# Side-chain changes in a nanobody modelled against a bacterial haloacid dehalogenase

The target is a bacterial haloacid dehalogenase: MSIKNIIFDLGGVILEIDYRRTYDAFHKLGASNLDKLYSSLAQDVFFDDFETGKITSELFRATINDRLNIKVSDNQFDNAWNAMLVDLPRDRLELIKSLQKKYKVFLLSNANAIHIDAVFSMCHQLYGFNVFQDYFDKDYYSYQIGKRKPHPEAFLHVMHENKIQANETLFVDDVLQNIQGAQCVDLHVMHIDKNRSIFNVVDFL

The starting nanobody, numbered sequentially along its chain, is: EVQLVESGGGLVQAGGSLRLSCVASGITISSSIMAWYRQPPGNERDWVATIGQRGKISADSVKGRFTVSRDNAKNTLYLQMNSLEPEDTATYYCWDYDEKIWGQGTLVTVSS

Computed backbone of the complex, before any changes:
């Protein structure tokens, strides 16, 4: 069985993320109940609703301001919320571009509108263009398609829209639950962890 | 002619367990991607768990408490539900992703 298609996650695979930076940024804004923010990020339907586009950025900011007992401007909020977005390394992007010569390459990211706006701004500042439109055959964001990993419909959406077969497709992600969801729809998987980075993808091709 | 029939629902006290069954006819479930969904009263249908050829996954809200499985000889999909909570009260539906069909549903009521 040969691989013809690759689906990449964004955060923790291509984009460097550090959740502590957002924690620290909200702490500096005077936030209380920061433990509530972390538990909400991990297991809260409200955050899933934001990542699937069911709530607006305005409602998200208002709700989190209230939960953290702060009253900050949208700009202050977004600076703290986006603080976790560290870097978009060139060598990872060049790997992806090189893979396009031989494979169809897709992005499937659990993301929200505030973060993705910031990622596109970072991309323009670092590289002068939107690399995601050029380096991927198609890029997918959960808040835009209304479906998030590990829900099977997120993976099925990508496969059906692009008419690609699960048994010819490799899914690459750092979140074990997403890997398990992809296996559930018969995708081949590569789990990124402390012993493996995106640069190991060639060993799975 | 494809049919999915759920059973095993009922009234159970919080902390209890139930096993739901979904018997399939007209398809072979071992080659299908099958799922359980639930619809709490007055709410939309929510994904619970999915099983395919290479693995299975449960939603975060039920992880560690609910387990999907199947018996290929009986052409039957199961949902083992442990440590039930009142919030698990819903009609539970079996779903086939390939055929895009639902079962009739089986009601689970969890009392406090």
């Amino acid at each position: 069985m040969s691989i013809k298609n690759i689906i990449f996650d964004l955060g923790g695979v291509i984009l460097e993320i550090d959740y502590r930076r957002t924690y620290d940024a909200f702490h500096k804004l005077g936030a209380s109940n920061l433990d509530k923010l972390y538990s909400s990020l991990a297991q809260d339907v409200f955050f899933d609703d934001f990542e699937t586009g069911k709530i607006t950025s305005e409602l998200f900011r208002a709700t989190i301001n209230d939960r953290l007992n702060i009253k900050v401007s949208d700009n202050q909020f977004d600076n703290a919320w986006n603080a976790m977005l560290v870097d978009l390394p060139r060598d990872r992007l060049e790997l992806i571009k090189s893979l396009q010569k031989k494979y169809k390459v897709f992005l499937l990211s659990n993301a929200n509108a505030i973060h993705i706006d910031a990622v596109f701004s970072m991309c323009h500042q670092l590289y002068g263009f939107n690399v995601f439109q050029d380096y991927f055959d198609k890029d997918y964001y959960s808040y835009q398609i209304g479906k998030r990993k590990p829900h099977p419909e997120a993976f099925l959406h990508v496969m059906h829209e692009n008419k690609i077969q699960a048994n010819e497709t490799l899914f690459v992600d750092d979140v074990l639950q997403n890997i398990q969801g992809a296996q559930c729809v018969d995708l081949h998987v590569m789990h990124i962890d402390k012993n493996r980075s995106i640069f190991n993808v060639v060993d799975f091709l | 002619e494809v049919q999915l029939v759920e059973s095993g629902g009922g009234l159970v006290q919080a902390g209890g367990s139930l096993r739901l069954s979904c018997v399939a006819s007209g398809i072979t479930i071992s080659s299908s991607i099958m799922a359980w969904y639930r619809q709490p009263p007055g709410n939309e249908r929510d994904w619970v768990a999915t099983i395919g050829q290479r693995g299975k996954i449960s939603a975060d809200s039920v992880k560690g408490r609910f387990t999907v499985s199947r018996d290929n000889a009986k052409n039957t999909l199961y949902l083992q539900m442990n440590s039930l909570e009142p919030e698990d009260t819903a009609t539970y539906y079996c779903w086939d992703y390939d055929e895009k069909i639902w079962g009739q549903g089986t009601l689970v009521t969890v009392s406090s």

All structures and binding outcomes described here are computed predictions, not measurements.

Design 1. The starting nanobody serves as the reference, and the change is Gly55Thr, in CDR2. The glycine only grazes target Gln183 and Cys184. In predicted binding, the change is a large step backward. The model finds no reliable placement for the variant, so its contacts are unknown. Glycine tolerates tight spaces and unusual backbone angles, and a branched side chain may suit neither.

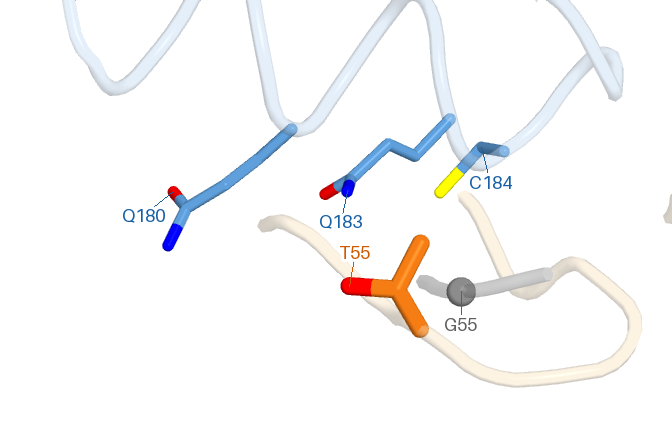
Gly55Thr beside target Gln180, Gln183 and Cys184, with the old residue in gray, the new in orange and the target in blue. Throughout, dashed lines are the polar contacts of just the one model drawn; the text goes by what most predictions agree on, which may be fewer bonds.

Design 2. Thr50Ser/Arg54Lys/Gly55Ser/Ile57Thr alters CDR2. In the reference, Thr50 rests on target Pro152 and Cys184, and Ile57 on Gly181 and Cys184. Arg54 lies against Gln183 and Asp186, its backbone hydrogen-bonded to the latter, while Gly55 makes only glancing contact. The predicted verdict is strongly detrimental, and the binding geometry is uncertain. Trimming nonpolar surface at positions 50 and 57 may contribute, but the changes cannot be judged separately.

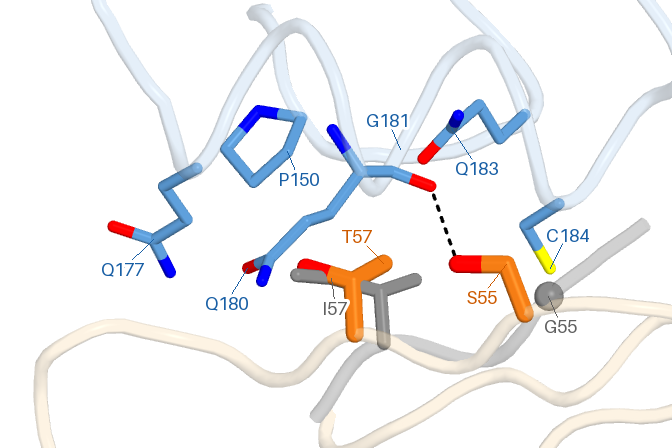
Ile57Thr and Gly55Ser near target Pro150, Gln180, Gly181 and Cys184.

Design 3. Gln53Ile replaces a CDR2 residue whose backbone donates a hydrogen bond to target Asp186. Per the model, binding moves sharply downward, and no dependable complex emerges. Isoleucine could in principle keep a backbone bond, so the likelier difficulty is a branched hydrocarbon beside a carboxylate that prefers water or polar partners.

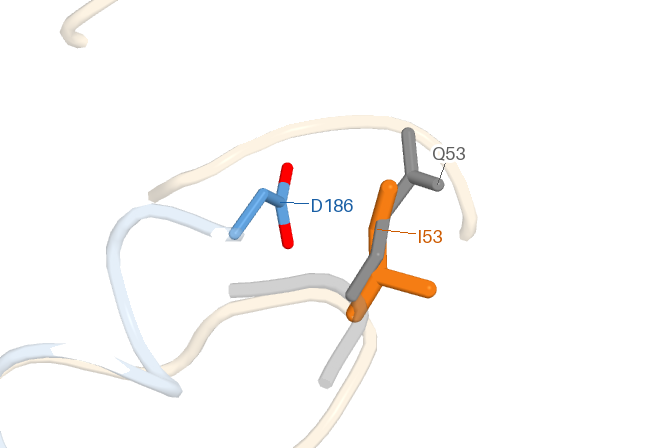
Gln53Ile beside target Asp186.

Design 4. The changes are Ile33Val/Gly52Tyr/Arg54Gln/Ile57Thr. Ile33, in CDR1, leans on target Val185, and Gly52 brushes Cys184 and Asp186. Arg54 meets Gln183 and Asp186, and Ile57 covers Gly181 and Cys184. The variant is predicted to fall far behind the reference and cannot be placed with confidence. Crowding at position 52, loss of charge at 54 and reduced nonpolar contact at 33 and 57 are all possible causes.

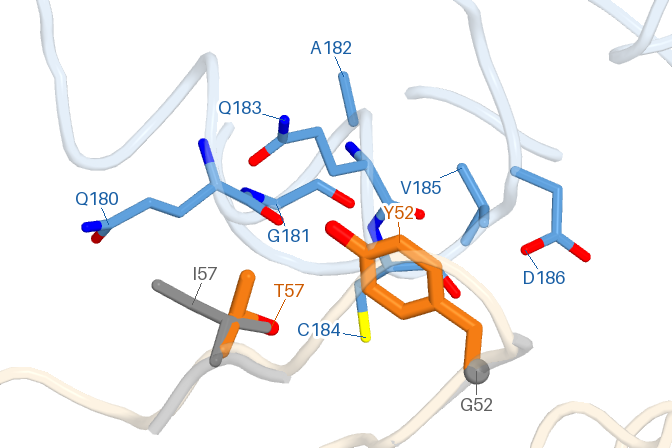
Ile57Thr and Gly52Tyr, laid onto the earlier design's pose, with target residues Gln180 through Asp186.

Design 5. Arg54His exchanges the long side chain that lies along target Gln183 and Asp186. The computed effect on binding is detrimental, and the new contacts are unresolved. Histidine is shorter and mostly uncharged at neutral pH, so it probably complements the acidic Asp186 less well.

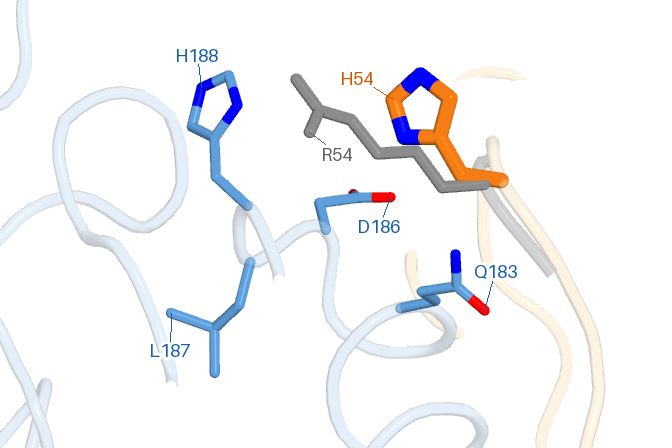
Arg54His near target Gln183, Asp186, Leu187 and His188.

Design 6. Tyr97Phe removes the hydroxyl from a CDR3 ring that sits against target Pro152, Glu153 and Leu156. Modelled binding declines, with no trustworthy arrangement of the two proteins. The contacts do not explain this, since the ring is retained and the hydroxyl has no identified hydrogen bond to the target.

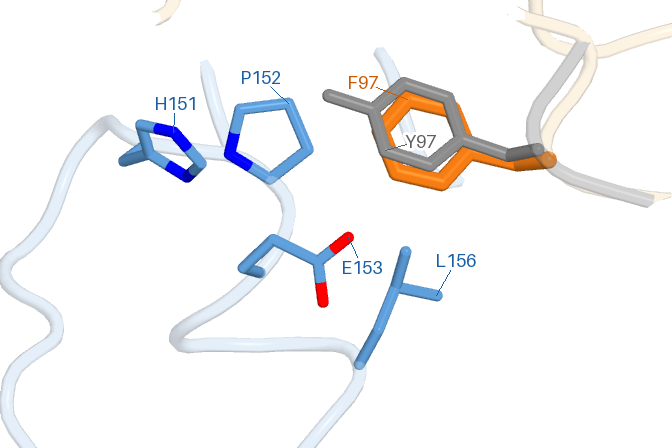
Tyr97Phe beside target His151, Pro152, Glu153 and Leu156.

Design 7. Gln53Tyr puts an aromatic ring on the residue whose backbone bonds to target Asp186. For predicted binding, this is a major setback, and the nanobody's position is left in doubt. Like isoleucine, tyrosine offers bulk without positive charge, which may be a poor match for the aspartate.

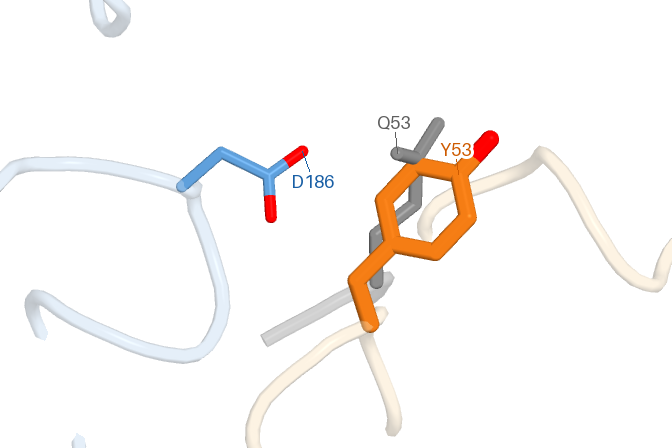
Gln53Tyr next to target Asp186.

Design 8. Ile51Lys/Arg54Ile/Gly55Arg/Ile57Leu redistributes charge along CDR2. Ile51 and Gly55 skim target Cys184, whereas Arg54 engages Gln183 and Asp186, and Ile57 presses on Gly181 and Cys184. The model judges the combination very unfavorable and gives no credible complex. Removing the arginine beside Asp186 and enlarging Gly55 both echo earlier losses, although neither is isolated here.

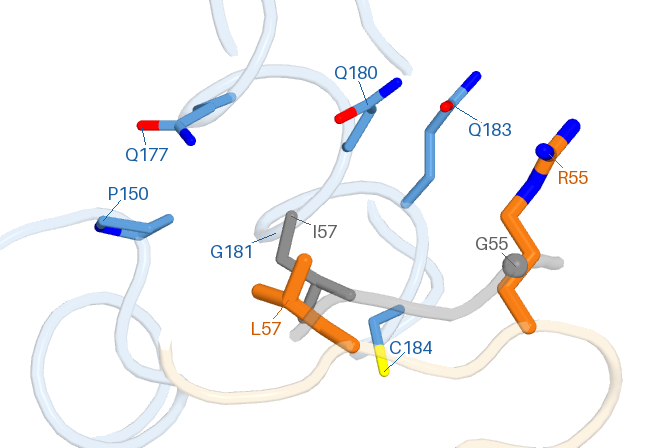
Ile57Leu and Gly55Arg near target Pro150, Gly181, Gln183 and Cys184.

Design 9. Lys56Asn shortens and neutralizes a CDR2 residue that has only marginal contact with target Cys184. Predicted binding moves downward, and the variant has no well-defined docking position. So slight a contact does not account for the loss; the lysine may matter through its charge or through the shape of the loop.

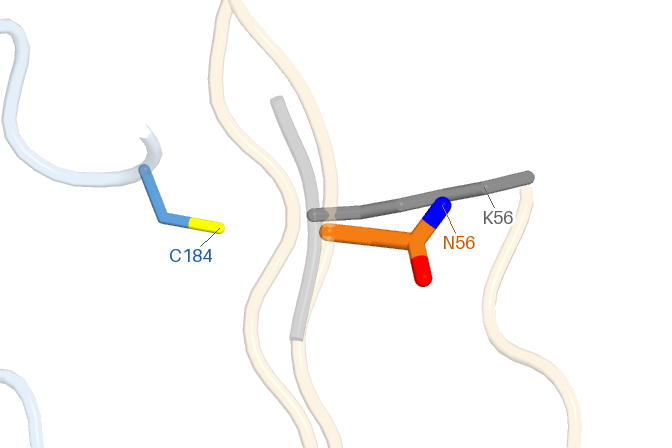
Lys56Asn near target Cys184.

Design 10. Lys56His places an imidazole ring at the same site, on the fringe of target Cys184. This too is expected to bind less well than the reference, and its placement is unreliable. Asparagine and histidine both give up lysine's length and dependable charge, so either property could be what matters.

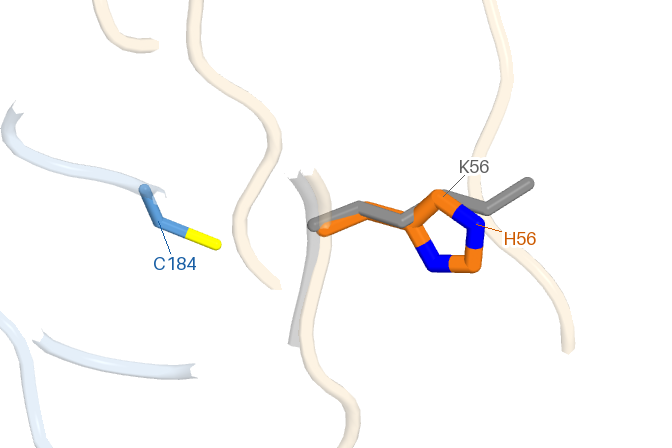
Lys56His near target Cys184.

Design 11. Gln53Arg introduces a positive charge where the glutamine bonds to target Asp186 through its backbone. The predicted verdict is beneficial, and this design becomes the reference. Arg53 forms a salt bridge with Asp186, while the neighboring Arg54 ceases to rest on target Gln183. Charge pairing probably outweighs that loss, an interpretation consistent with the poor showing of uncharged isoleucine and tyrosine here.

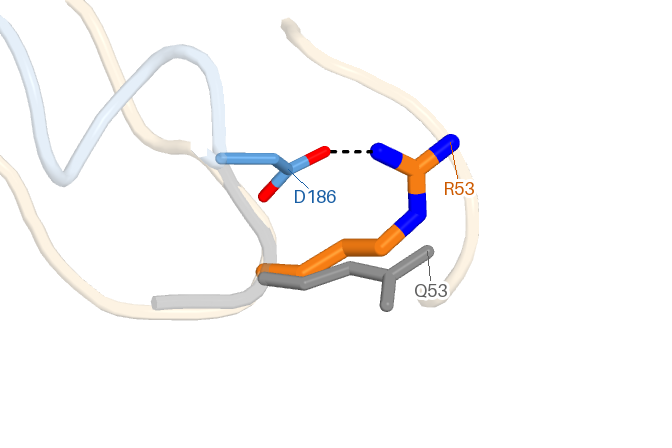
Gln53Arg beside target Asp186.

Design 12. Ile33Asp/Thr50Ala/Arg54Tyr/Gly55Arg is made on the Arg53 background. There, Ile33 contacts target Val185, Thr50 contacts Pro152 and Gly55 grazes Cys184. Arg54 lies on Asp186 and hydrogen-bonds to the backbone of Asp186 and Leu187. Computed binding drops steeply, leaving no convincing complex. A carboxylate facing valine and the loss of the arginine's hydrogen bonds are plausible liabilities, but their shares are unknown.

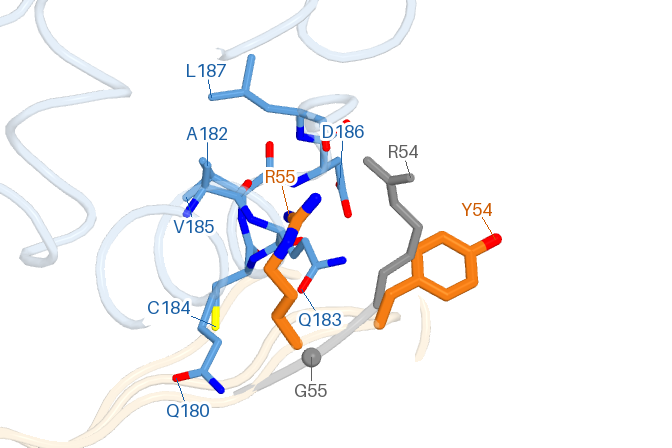
Arg54Tyr and Gly55Arg, laid onto the earlier design's pose, near target Gln183, Cys184, Asp186 and Leu187.

Design 13. Ile33Thr puts a smaller, polar side chain in place of the one resting on target Val185. In predicted binding it is neither a gain nor a loss, and the reference keeps Ile33. Thr33 hydrogen-bonds to the backbone of target Cys184, while the nanobody's framework Asp60 loses its hydrogen bond to target Gln177. The new polar contact may roughly offset what is surrendered.

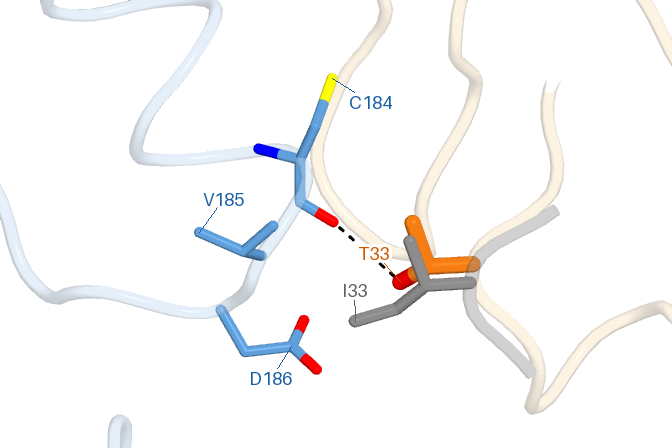
Ile33Thr beside target Cys184, Val185 and Asp186.

Design 14. Gly52Tyr, now made alone, adds a large ring where the glycine just reaches target Cys184. The computed effect is severely detrimental, with no reliable binding geometry. The loop probably passes too close to the target to admit a ring, or needs glycine's flexibility. A residue with little contact does not necessarily have room to grow.

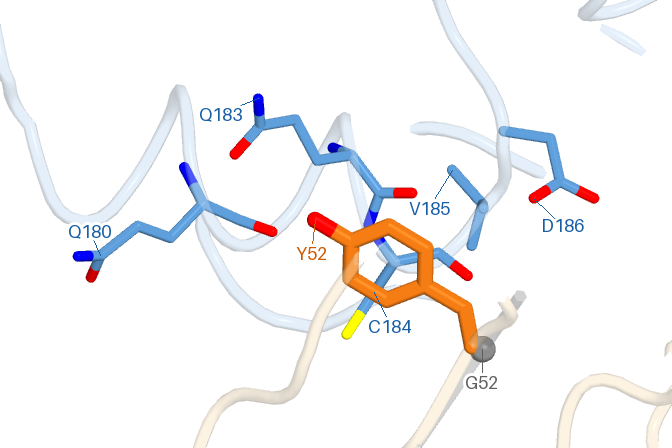
Gly52Tyr, laid onto the earlier design's pose, near target Gln183, Cys184, Val185 and Asp186.

Design 15. Ile57Thr, also made alone, alters the side chain that covers target Pro150, Gly181 and Cys184 in the reference. Per the model, binding falls a long way, and the complex is no longer well defined. These target residues present a largely nonpolar surface, where a buried hydroxyl would probably shed water without finding an adequate partner.

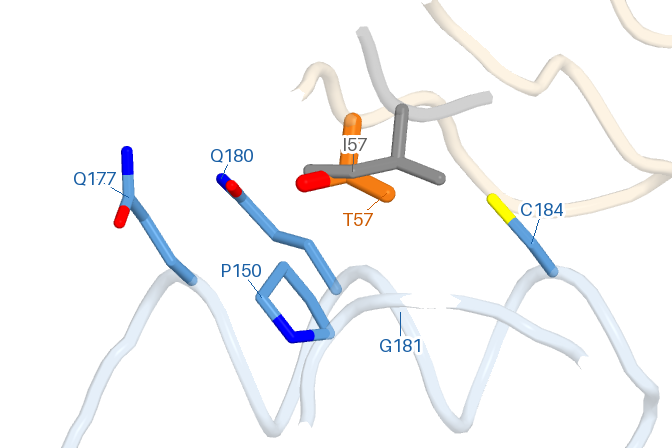
Ile57Thr among target Pro150, Gln180, Gly181 and Cys184.

Design 16. Ile57Val removes one carbon from the same side chain over target Pro150, Gly181 and Cys184. It is a predicted improvement and joins Arg53 in the new reference. Val57 keeps those contacts and adds Gln180. In the framework, Tyr37 gains a hydrogen bond to target His151 and Trp47 reaches Pro150, although Asp60 loses its bond to Gln177. The smaller residue may let the surfaces settle closer. Because valine and threonine are nearly the same shape, their opposite outcomes suggest that this site requires nonpolar character.

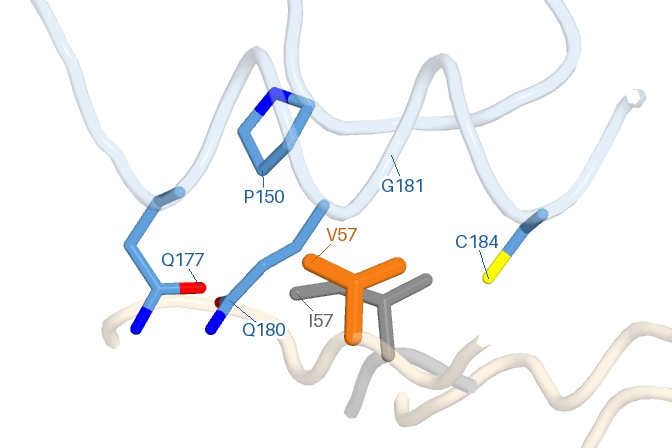
Ile57Val among target Pro150, Gln180, Gly181 and Cys184.

Design 17. Ser31Thr/Ile33Leu/Met34Leu/Ser58Tyr combines changes in CDR1 and CDR2. Ser31 and Met34 have no persistent target contact, Ile33 rests on target Val185, and Ser58 brushes Pro150 and Gln177. The model finds the set beneficial, and it is carried forward whole. Leu33 now lies against Cys184, and Val57 extends its contact to Pro152. Thr31 and Leu34 still make no lasting contact, and Tyr58 remains peripheral. A better nonpolar fit could explain the gain, but no single change can be credited.

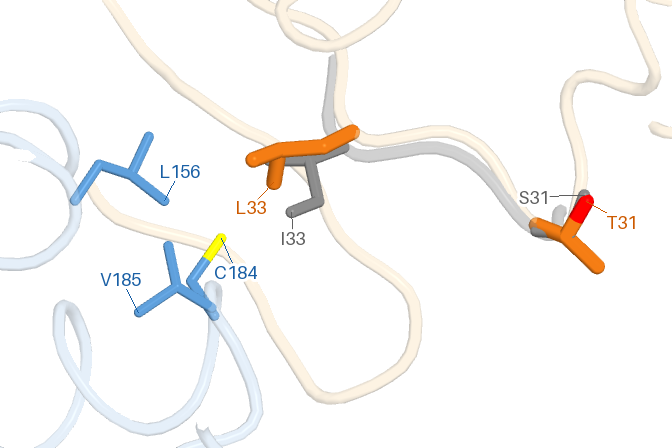
Ile33Leu and Ser31Thr, with target Leu156, Cys184 and Val185.

The best design overall is design 17, which carries Ser31Thr/Ile33Leu/Met34Leu/Gln53Arg/Ile57Val/Ser58Tyr. It is predicted to bind far better than the starting nanobody, although confidence in its modelled interface is only moderate.

Its sequence is: EVQLVESGGGLVQAGGSLRLSCVASGITISTSLLAWYRQPPGNERDWVATIGRRGKVYADSVKGRFTVSRDNAKNTLYLQMNSLEPEDTATYYCWDYDEKIWGQGTLVTVSS

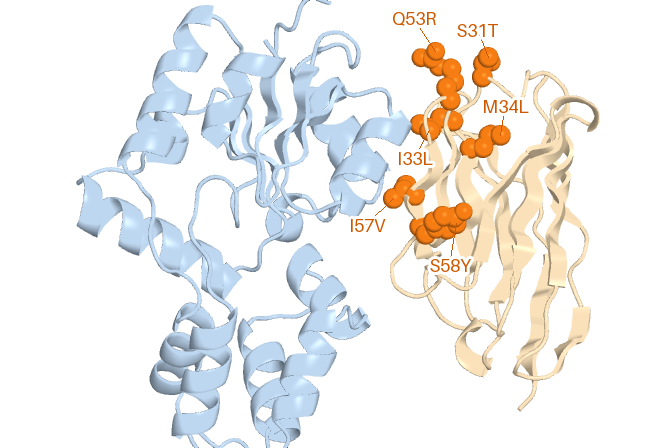
The whole final complex, with the target in pale blue, the nanobody in pale orange and the side chains that differ from the start as orange spheres.

Against this target, the predictions favor a close nonpolar fit around Pro150, Pro152, Gly181 and Cys184. Nanobody position 57 does best with compact, hydrophobic valine, supported by Trp47 and Thr50. Position 33 is more permissive: threonine can stand in for isoleucine, and the best design has leucine against Cys184. Tyrosine is preferred to phenylalanine at position 97, over target Pro152, Glu153 and Leu156.

The predictions also favor positive charge facing target Asp186, which forms salt bridges with both Arg53 and Arg54 in the final model. The framework adds a hydrogen bond from Tyr37 to target His151, and its Asp60 and Lys63 meet target Gln177. The Asp60 hydrogen bond, present again in the final model, appears dispensable, and that residue also lies near the like-charged target Asp48.

The changes that the predictions disfavor are a polar side chain such as threonine at 57, uncharged bulk at 53, histidine in place of Arg54, and asparagine or histidine in place of Lys56. Gly52 and Gly55 are best retained, since every design that enlarges either is predicted to bind far less well.